Designing a minibinder against a YolD-like protein

The surface covered by this binder lay along a helix of the target, a YolD-like family protein from Halanaerobiaceae, and extended onto a neighbouring loop and strand. It offered a hydrophobic patch bordered by charged and polar side chains.

Target sequence: MLKDRGNKKWTGLMLTEHRKALRKIWEHRNDIDKPVLDEQQLERLDILIKEAIRDQFKVKMVYYDQRRLYELEGKVSIKGSSLYLDNKSLDKDNIIDLVLI

Starting binder, a helical protein of 92 residues: QSEEEQIKEIFRRMEPDIERLMDEQPDISNEELLKTINEMSEERYEAAGPESEEADRLFFKEAVEFRRRIFARWRRRQRRRRRRRRRRGGNQ

Computed backbone of the complex, before any changes:
């Protein structure tokens, strides 16, 4: 048991409780807290979003969702009261960074 | 010269260079024009030497205003080009 499974091969240790612990660690290995933006950073994002919509620029953005950061690219638009990146609905409060491309 | 004046001077000197580009490349895409403006302004800002949070804020605001002016002018140029094309085609 211990020499072949506990020390050499991850797949060789198949205790149910051990596998559950390993899966939980793996599922959260990249989780982060939401970055906190100051007033200047928020103002900058607001200006860039409006500029991108007005002049129809593409953007590259860092977007926070469910404890992870994603890099997204596309065109920002407003439909009714909702903000979109191409066809995906966005929460403006989850945009962490944005550049015009 | 103050940081504000240094930053405004970057864009003042850029304006004729961008005007020339628009004259020489009337078919340049919005994406390529934007890339050129951003690269040129960033290179000149890096070379100018102000290194402060206030200078960065001023540079950002001046860049936004510059892009607004240039792209408004660019859109007017493209509308005039489309009107000229329609008149030549429509006169026949």
């Amino acid at each position: 048991m211990l020499k072949d499974r506990g020390n050499k091969k991850w797949t060789g240790l198949m205790l149910t409780e051990h596998r559950k612990a390993l899966r939980k660690i793996w599922e959260h290995r990249n989780d982060i807290d939401k970055p906190v933006l100051d007033e200047q950073q928020l103002e900058r994002l607001d200006i860039l979003i409006k500029e991108a919509i007005r002049d129809q620029f593409k953007v590259k953005m860092v977007y926070y969702d469910q404890r992870r950061l994603y890099e997204l690219e596309g065109k920002v638009s407003i439909k009714g009261s909702s903000l979109y990146l191409d066809n995906k609905s966005l929460d403006k409060d989850n945009i962490i960074d944005l550049v015009l491309i | 010269q103050s940081e504000e004046e240094q930053i405004k001077e970057i864009f003042r000197r850029m304006e004729p260079d961008i005007e020339r580009l628009m004259d020489e490349q009337p078919d340049i895409s919005n994406e390529e024009l934007l890339k050129t403006i951003n690269e040129m302004s960033e290179e000149r800002y890096e070379a100018a030497g102000p290194e402060s949070e206030e200078a960065d804020r001023l540079f950002f605001k001046e860049a936004v205003e510059f892009r607004r002016r240039i792209f408004a002018r660019w859109r007017r140029r493209q509308r005039r080009r489309r009107r000229r094309r329609r008149r030549r085609g429509g006169n026949q």

Every structure and binding effect described here was computed, and would need confirming by experiment. Each design was made from the best one so far, called the parent, and compared with it. Residues belong to the binder unless identified as the target's.

The first design combined Lys35Arg in helix 2 with Arg86Gly in helix 3. Neither original residue had a steady contact with the target. The replacements were predicted to reduce affinity greatly. The new residues made no steady contact either, but the binder shifted, and Arg68 moved away from target Arg54. Separating like charges would ordinarily help, so the contacts did not explain the loss.

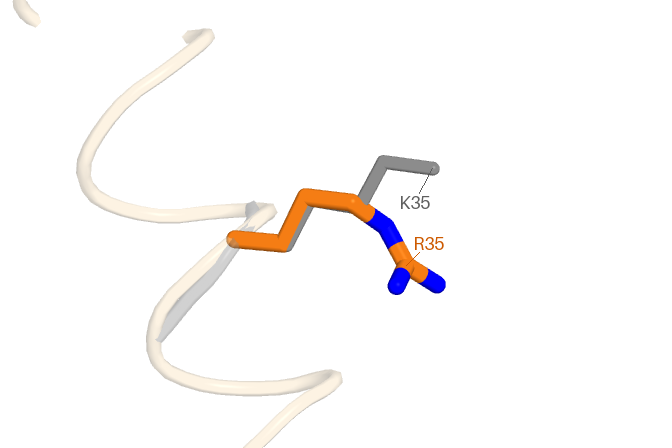
Lys35Arg is shown with the old side chain gray and the new one orange; target residues, blue in close-ups, are too distant to appear here. The close-ups each come from a single predicted structure, whose polar contacts are dashed; only those that persist from model to model count as bonds in the text.

Asn38Met changed a helix 2 residue that grazed target Leu100, while Arg57Leu changed a helix 3 residue that lay against target Gln40 and hydrogen-bonded to it. This variant was expected to leave the binder far less able to bind. It could not be placed reliably on the target. A leucine side chain cannot supply arginine's hydrogen bond, which may have mattered, although the methionine could also have contributed.

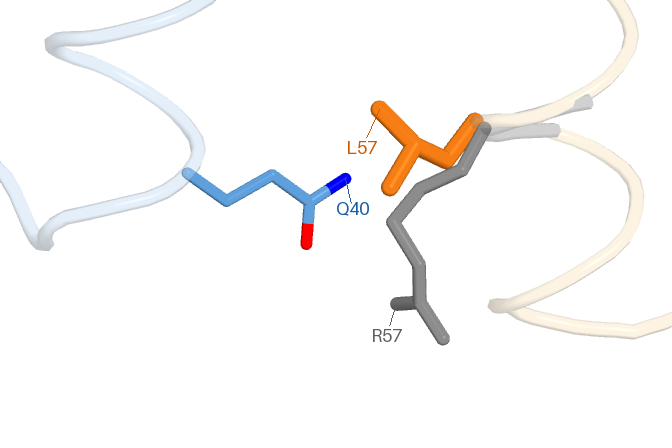
Arg57Leu is shown with target Gln40.

Asp17Glu in helix 1 and Asn30Lys in helix 2 replaced two residues with no lasting target contact. With this pair, the binder's predicted affinity rose sharply, and the design became the parent. Lys30 hydrogen-bonded to the backbone of target Asp55 and Gln56 and rested against target Phe57. The binder also shifted, bringing Arg67 against target Leu100. Lysine plausibly suited this spot because its long hydrocarbon stem can lie along a ring while its amino group reaches carbonyls at the end of a helix. Its effect was not separated from that of Glu17, which made no steady contact.

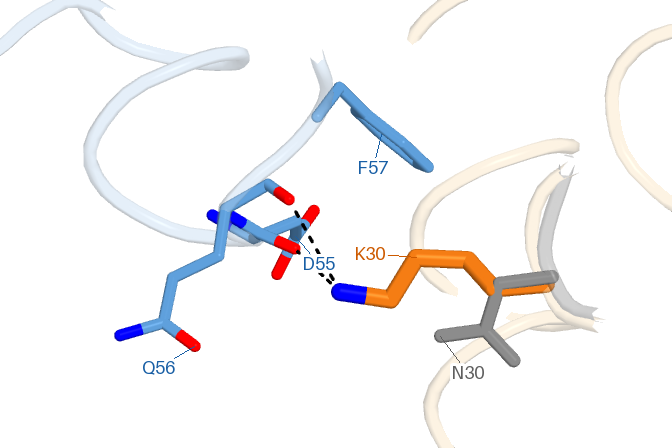
Asn30Lys is shown with target Asp55, Gln56 and Phe57.

The next design paired Ile7Val, at a helix 1 position with no steady target partner, with Asn38Gln, where asparagine brushed target Leu100. The computed verdict was a severely impaired binder. No dependable bound arrangement emerged, so there were no new contacts to interpret. Trimming isoleucine might have loosened the binder's own packing, but that was conjecture.

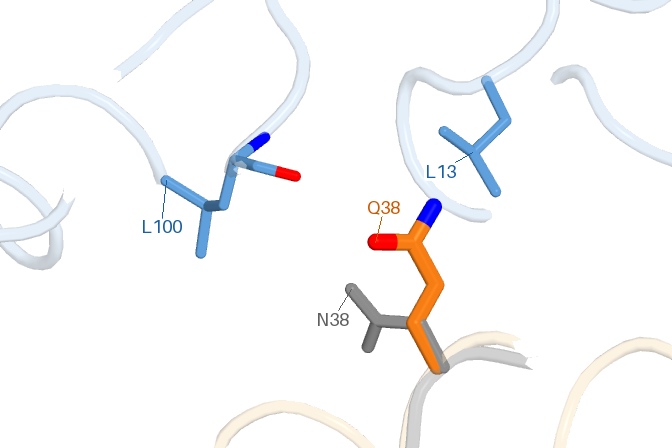
Asn38Gln is shown with target Leu13 and Leu100.

Asn38Gln, again replacing the light touch on target Leu100, was then combined with Ala63Ser, at a helix 3 position without steady target contact. These replacements were predicted to be about neutral for affinity and were not kept. The binder shifted and Gln38 hydrogen-bonded to the backbone of target Leu100, while Ser63 found no partner. Glutamine's extra methylene probably provided the reach, but a new hydrogen bond can do little more than repay the cost of displacing water.

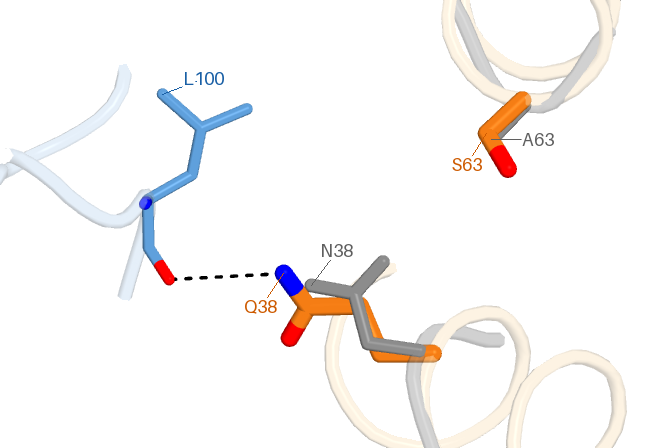
Asn38Gln and Ala63Ser are shown with target Leu100.

Another design joined Asn38Gln, beside target Leu100, to Lys35Arg, whose lysine had no regular target contact. The variant was expected to be much less able to bind. In a shifted arrangement, Gln38 only skimmed target Gly12, Val99 and Leu100, and Arg35 remained unengaged. Lys35Arg had now appeared in two large predicted losses, which suggested an indirect cost, though it was never tested alone.

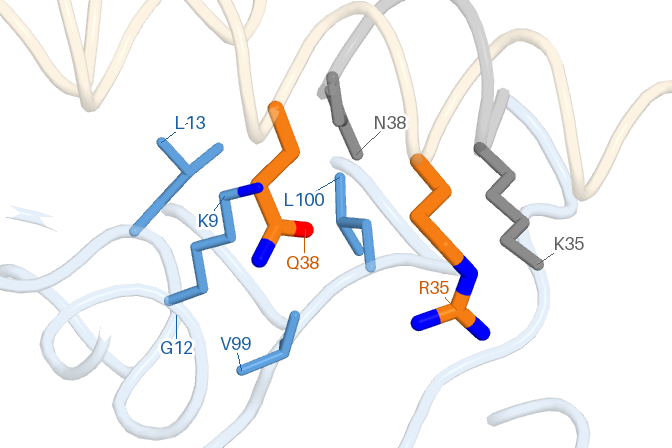
Asn38Gln and Lys35Arg are shown with target Lys9, Gly12, Leu13, Val99 and Leu100.

Lys8Glu in helix 1 and Pro50Gly in the loop before helix 3 were next combined with Asn38Gln. Of the original residues, only Asn38 reached the target, faintly, at Leu100. When the binder carried all three, its modelled affinity fell steeply. Gln38 made only the same faint contact, Glu8 and Gly50 made no steady ones, and the binder moved so that Arg67 left target Leu100. That lost packing may have contributed, but could not be traced to one replacement.

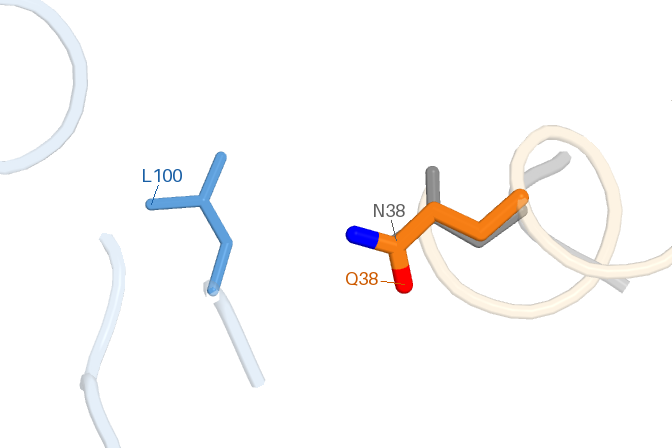
Asn38Gln is shown with target Leu100.

Leu34Phe and Glu42Arg both altered helix 2. In the parent, Leu34 nestled against target Phe57, Leu100 and Ile101, and Glu42 lay against target Trp10. The prediction was a badly impaired binder, with no reliable placement on the target. A rigid ring may have been too bulky for the leucine's site, and the charge reversal at position 42 could have added its own cost.

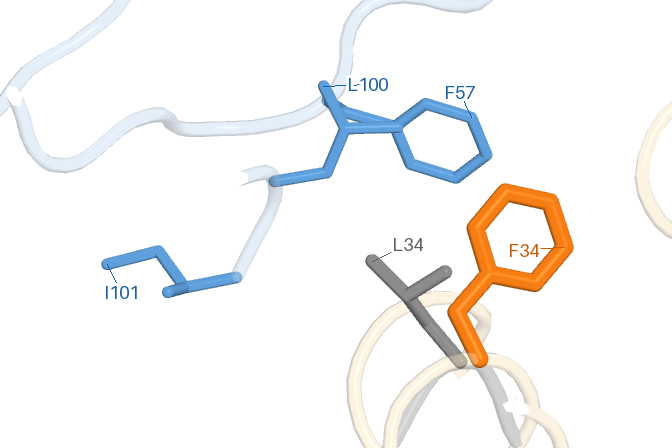
Leu34Phe is shown with target Phe57, Leu100 and Ile101.

Asn38Gln, Pro50Gly and Arg86Gly were then tried together. Asn38 grazed target Leu100, while Pro50 and Arg86 had no steady target partners. The replacements were predicted to enhance affinity, and this design became the parent. The binder shifted, Gln38 hydrogen-bonded to the backbone of target Leu100, and Lys61 gained a salt bridge with target Glu43. The glycines made no steady contact but may have let the helices settle differently. Each replacement had already appeared in a poorer design, so the benefit seemed to depend on the combination.

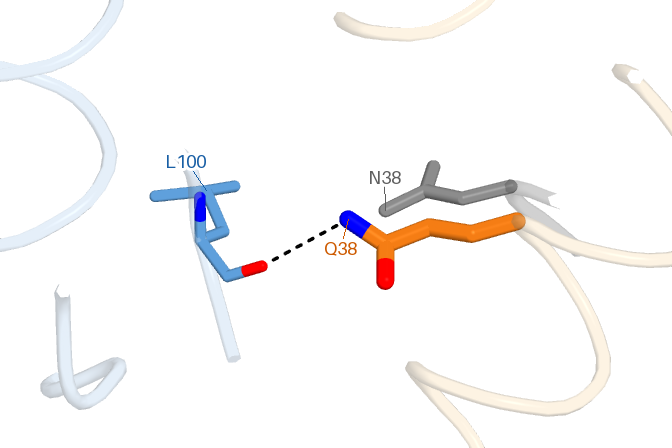
Asn38Gln is shown beside target Leu100.

Gln38Arg was combined with Val64Leu and Arg68Tyr in helix 3. Gln38 held its backbone hydrogen bond to target Leu100, Val64 sat against target Ile47, and Arg68 leaned on target Arg54 despite their like charges. The variant was expected to leave the binder far less able to bind, and its position on the target was uncertain. Any relief of repulsion was perhaps outweighed by crowding at position 64 or by losing the glutamine's bond.

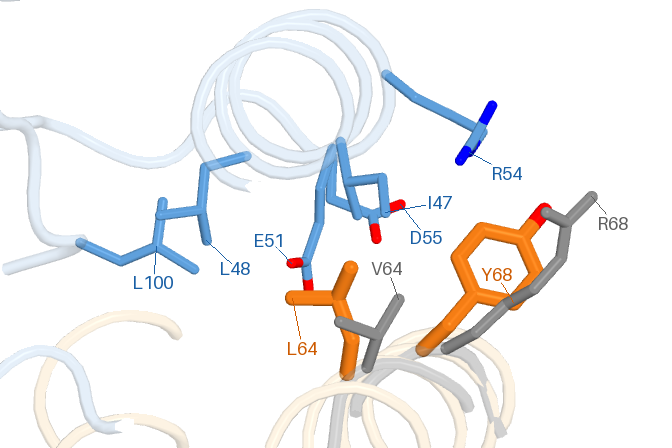
Arg68Tyr and Val64Leu are shown with target Ile47, Leu48, Glu51, Arg54, Asp55 and Leu100.

Gly50Leu and Glu51Ser in the loop accompanied Asp56Leu in helix 3. Gly50 had no steady contact, the binder's Glu51 lightly touched target Lys8, and Asp56 formed a salt bridge with that lysine. With these replacements, predicted affinity dropped greatly. None of the new residues held a target contact. Removing two negative charges near the lysine, and the salt bridge with them, was a likely cause, although the loop also lost glycine's flexibility.

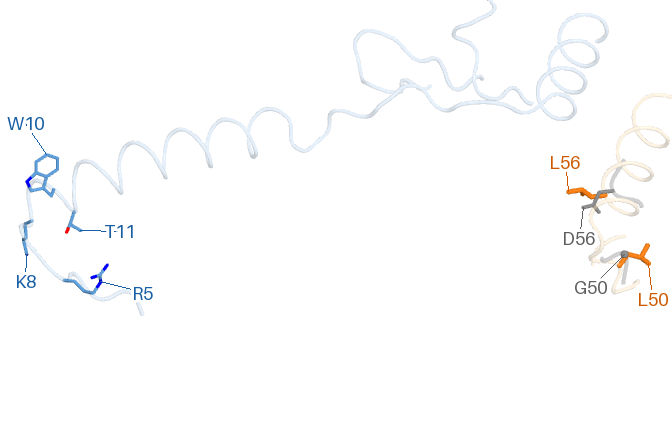
Asp56Leu and Gly50Leu are shown with target Arg5, Lys8, Trp10 and Thr11.

The next design carried Gln38Ile, Glu42Asp and Glu53Tyr. Gln38 bonded to the backbone of target Leu100, Glu42 had no steady contact in this parent, and Glu53 in helix 3 brushed target Lys9, Trp10 and Gln40. The computed verdict was a much weaker binder, without a trustworthy bound structure. Isoleucine cannot make glutamine's side-chain hydrogen bond, and tyrosine may have crowded the target loop, but their effects could not be separated.

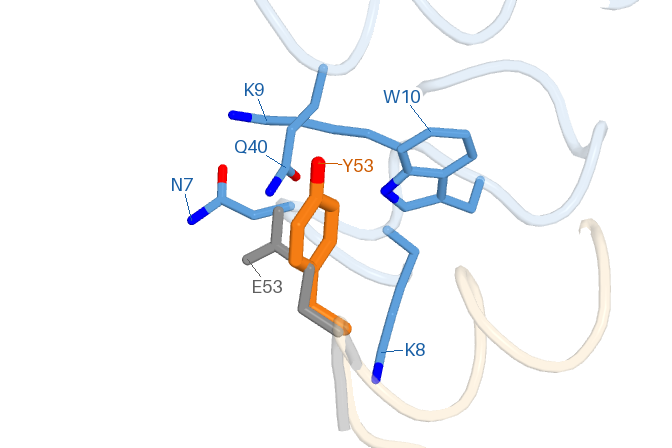
Glu53Tyr is shown with target Asn7, Lys8, Lys9, Trp10 and Gln40.

Leu34Tyr, Phe60Asp and Val64Asn changed three hydrophobic residues. Leu34 met target Phe57, Leu100 and Ile101; Phe60 in helix 3 lay among target Trp10, Arg44, Ile47 and Leu48; and Val64 touched target Ile47. The replacements were predicted to reduce affinity severely, and no convincing complex emerged. Burying polar or charged groups against hydrocarbon strips them of water without offering new partners, which probably explained the loss.

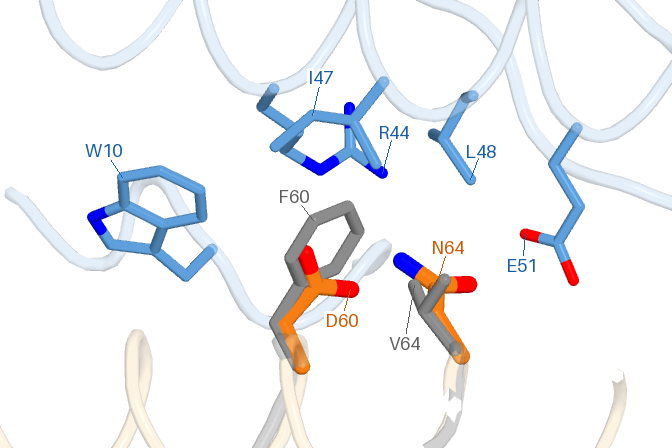
Phe60Asp and Val64Asn are shown with target Trp10, Arg44, Ile47, Leu48 and Glu51.

Glu51Asp shortened the loop residue that grazed target Lys8, and Phe60Ile replaced the ring lying among target Trp10, Arg44, Ile47 and Leu48. This variant was expected to bind far less well, and it could not be positioned with confidence. Although the loop change was not ruled out, hydrophobicity alone seemed insufficient at position 60, where isoleucine lacked the ring's reach and flat face.

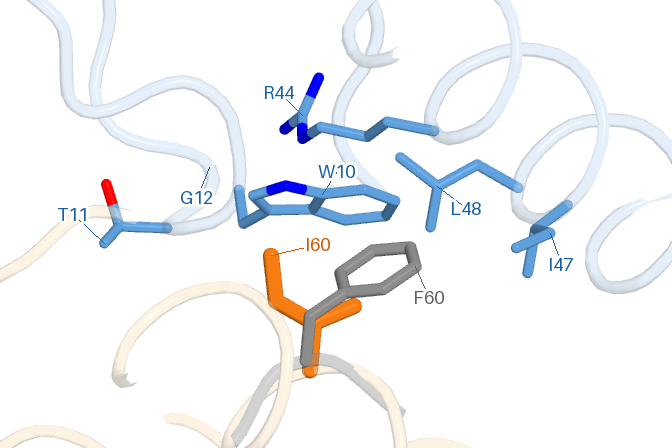
Phe60Ile is shown with target Trp10, Thr11, Gly12, Arg44, Ile47 and Leu48.

Leu34Ile and Glu46Gly in helix 2 were joined by Phe71Leu in helix 3. Leu34 and Phe71 both rested on target Phe57, with Leu34 also reaching target Leu100 and Ile101, while Glu46 had no steady partner. With these changes, modelled affinity fell sharply, and the binding arrangement was unresolved. Altered branching and a missing ring may have spoiled the fit around target Phe57, and glycine may have weakened the helix.

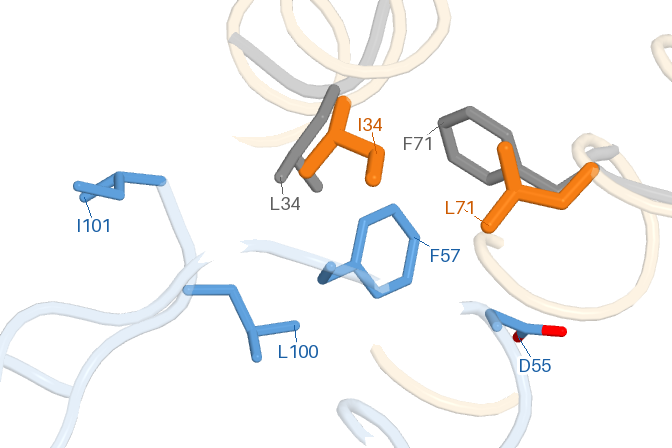
Leu34Ile and Phe71Leu are shown with target Asp55, Phe57, Leu100 and Ile101.

Leu34Met, Glu46Asp and Phe71Ala revisited the two residues on target Phe57 and the unengaged glutamate. The prediction was again a greatly impaired binder with no reliable placement. Alanine would probably leave a gap where the ring had been, and flexible methionine might not reproduce leucine's fit, though neither was tested alone.

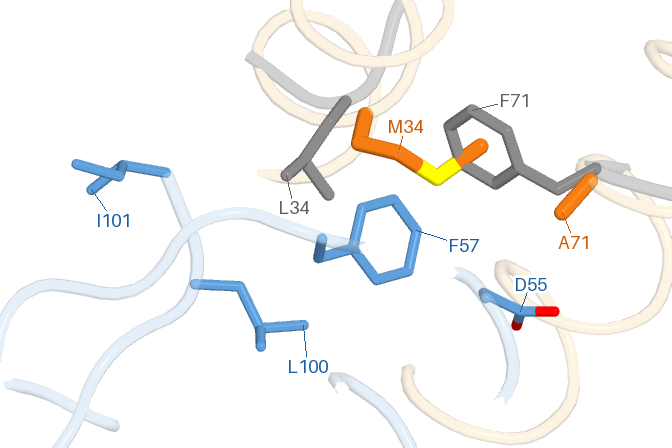
Leu34Met and Phe71Ala are shown with target Asp55, Phe57, Leu100 and Ile101.

Val64Phe and Phe71His changed the residues lying against target Ile47 and Phe57, respectively. The replacements were predicted to reduce affinity greatly, and the complex was too uncertain to yield contacts. Phenylalanine may have overfilled the valine's space, while histidine offered a smaller, more polar ring to an aromatic partner.

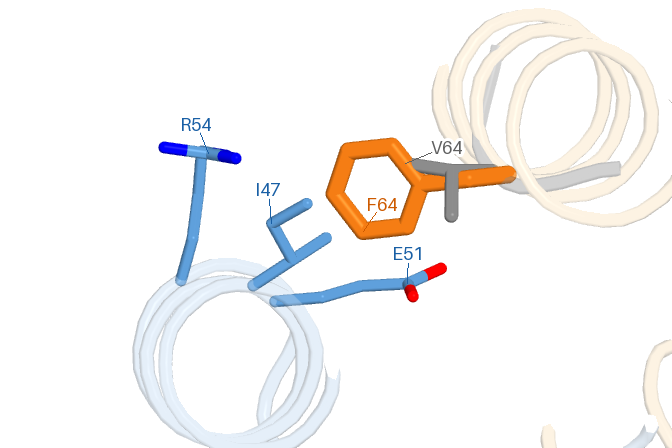
Val64Phe is shown with target Ile47, Glu51 and Arg54.

Glu51Tyr altered the loop residue brushing target Lys8, and Phe60Trp enlarged the ring that met target Trp10, Arg44, Ile47 and Leu48. The variant was expected to leave the binder less able to bind. Tyr51 made no steady contact. The binder shifted, and Trp60 lay against target Glu43, Arg44 and Ile47 but no longer against target Trp10 or Leu48, while Arg57 came to rest on target Gln40. The larger ring apparently preserved part of phenylalanine's role, although the loop replacement may have shared in the loss.

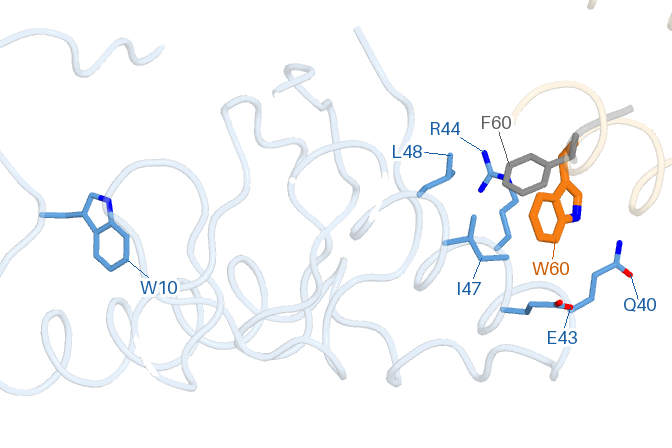
Phe60Trp is shown with target Trp10, Gln40, Glu43, Arg44, Ile47 and Leu48.

The best design overall carried Asp17Glu, Asn30Lys, Asn38Gln, Pro50Gly and Arg86Gly. It was predicted to bind far better than the starting binder, with a confidently modelled interface.

Final sequence: QSEEEQIKEIFRRMEPEIERLMDEQPDISKEELLKTIQEMSEERYEAAGGESEEADRLFFKEAVEFRRRIFARWRRRQRRRRRRRGRRGGNQ

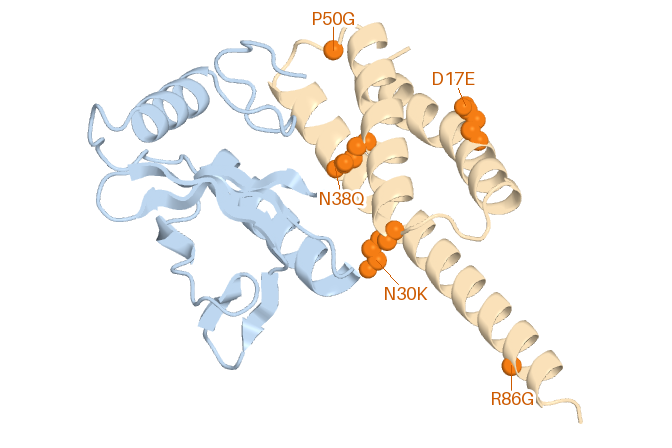
The final complex is shown with the target pale blue, the binder pale orange and the side chains that differ from the start as orange spheres.

The predictions favored a closely fitted hydrophobic centre: Leu34 and Phe71 around target Phe57, a compact Val64 on target Ile47, and Phe60 spanning target Trp10, Arg44, Ile47 and Leu48. Beside it, the best design used long hydrogen-bond donors to reach the target's backbone, Lys30 at target Asp55 and Gln56, and Gln38 at target Leu100, the latter bond depending on the accompanying replacements. Complementary charges lined the rim, pairing Asp56 with target Lys8, Lys61 with target Glu43, Arg67 with target Glu51 and Arg75 with target Asp55.

The predictions disfavored designs that enlarged, shrank, reshaped or added polarity to the central side chains, or that removed the acidic residues near target Lys8. Because replacements always came in groups, these preferences were inferences. They pointed toward preserving the hydrophobic centre, adding polar contacts at its edge, and checking even distant replacements for their effect on how the binder sat.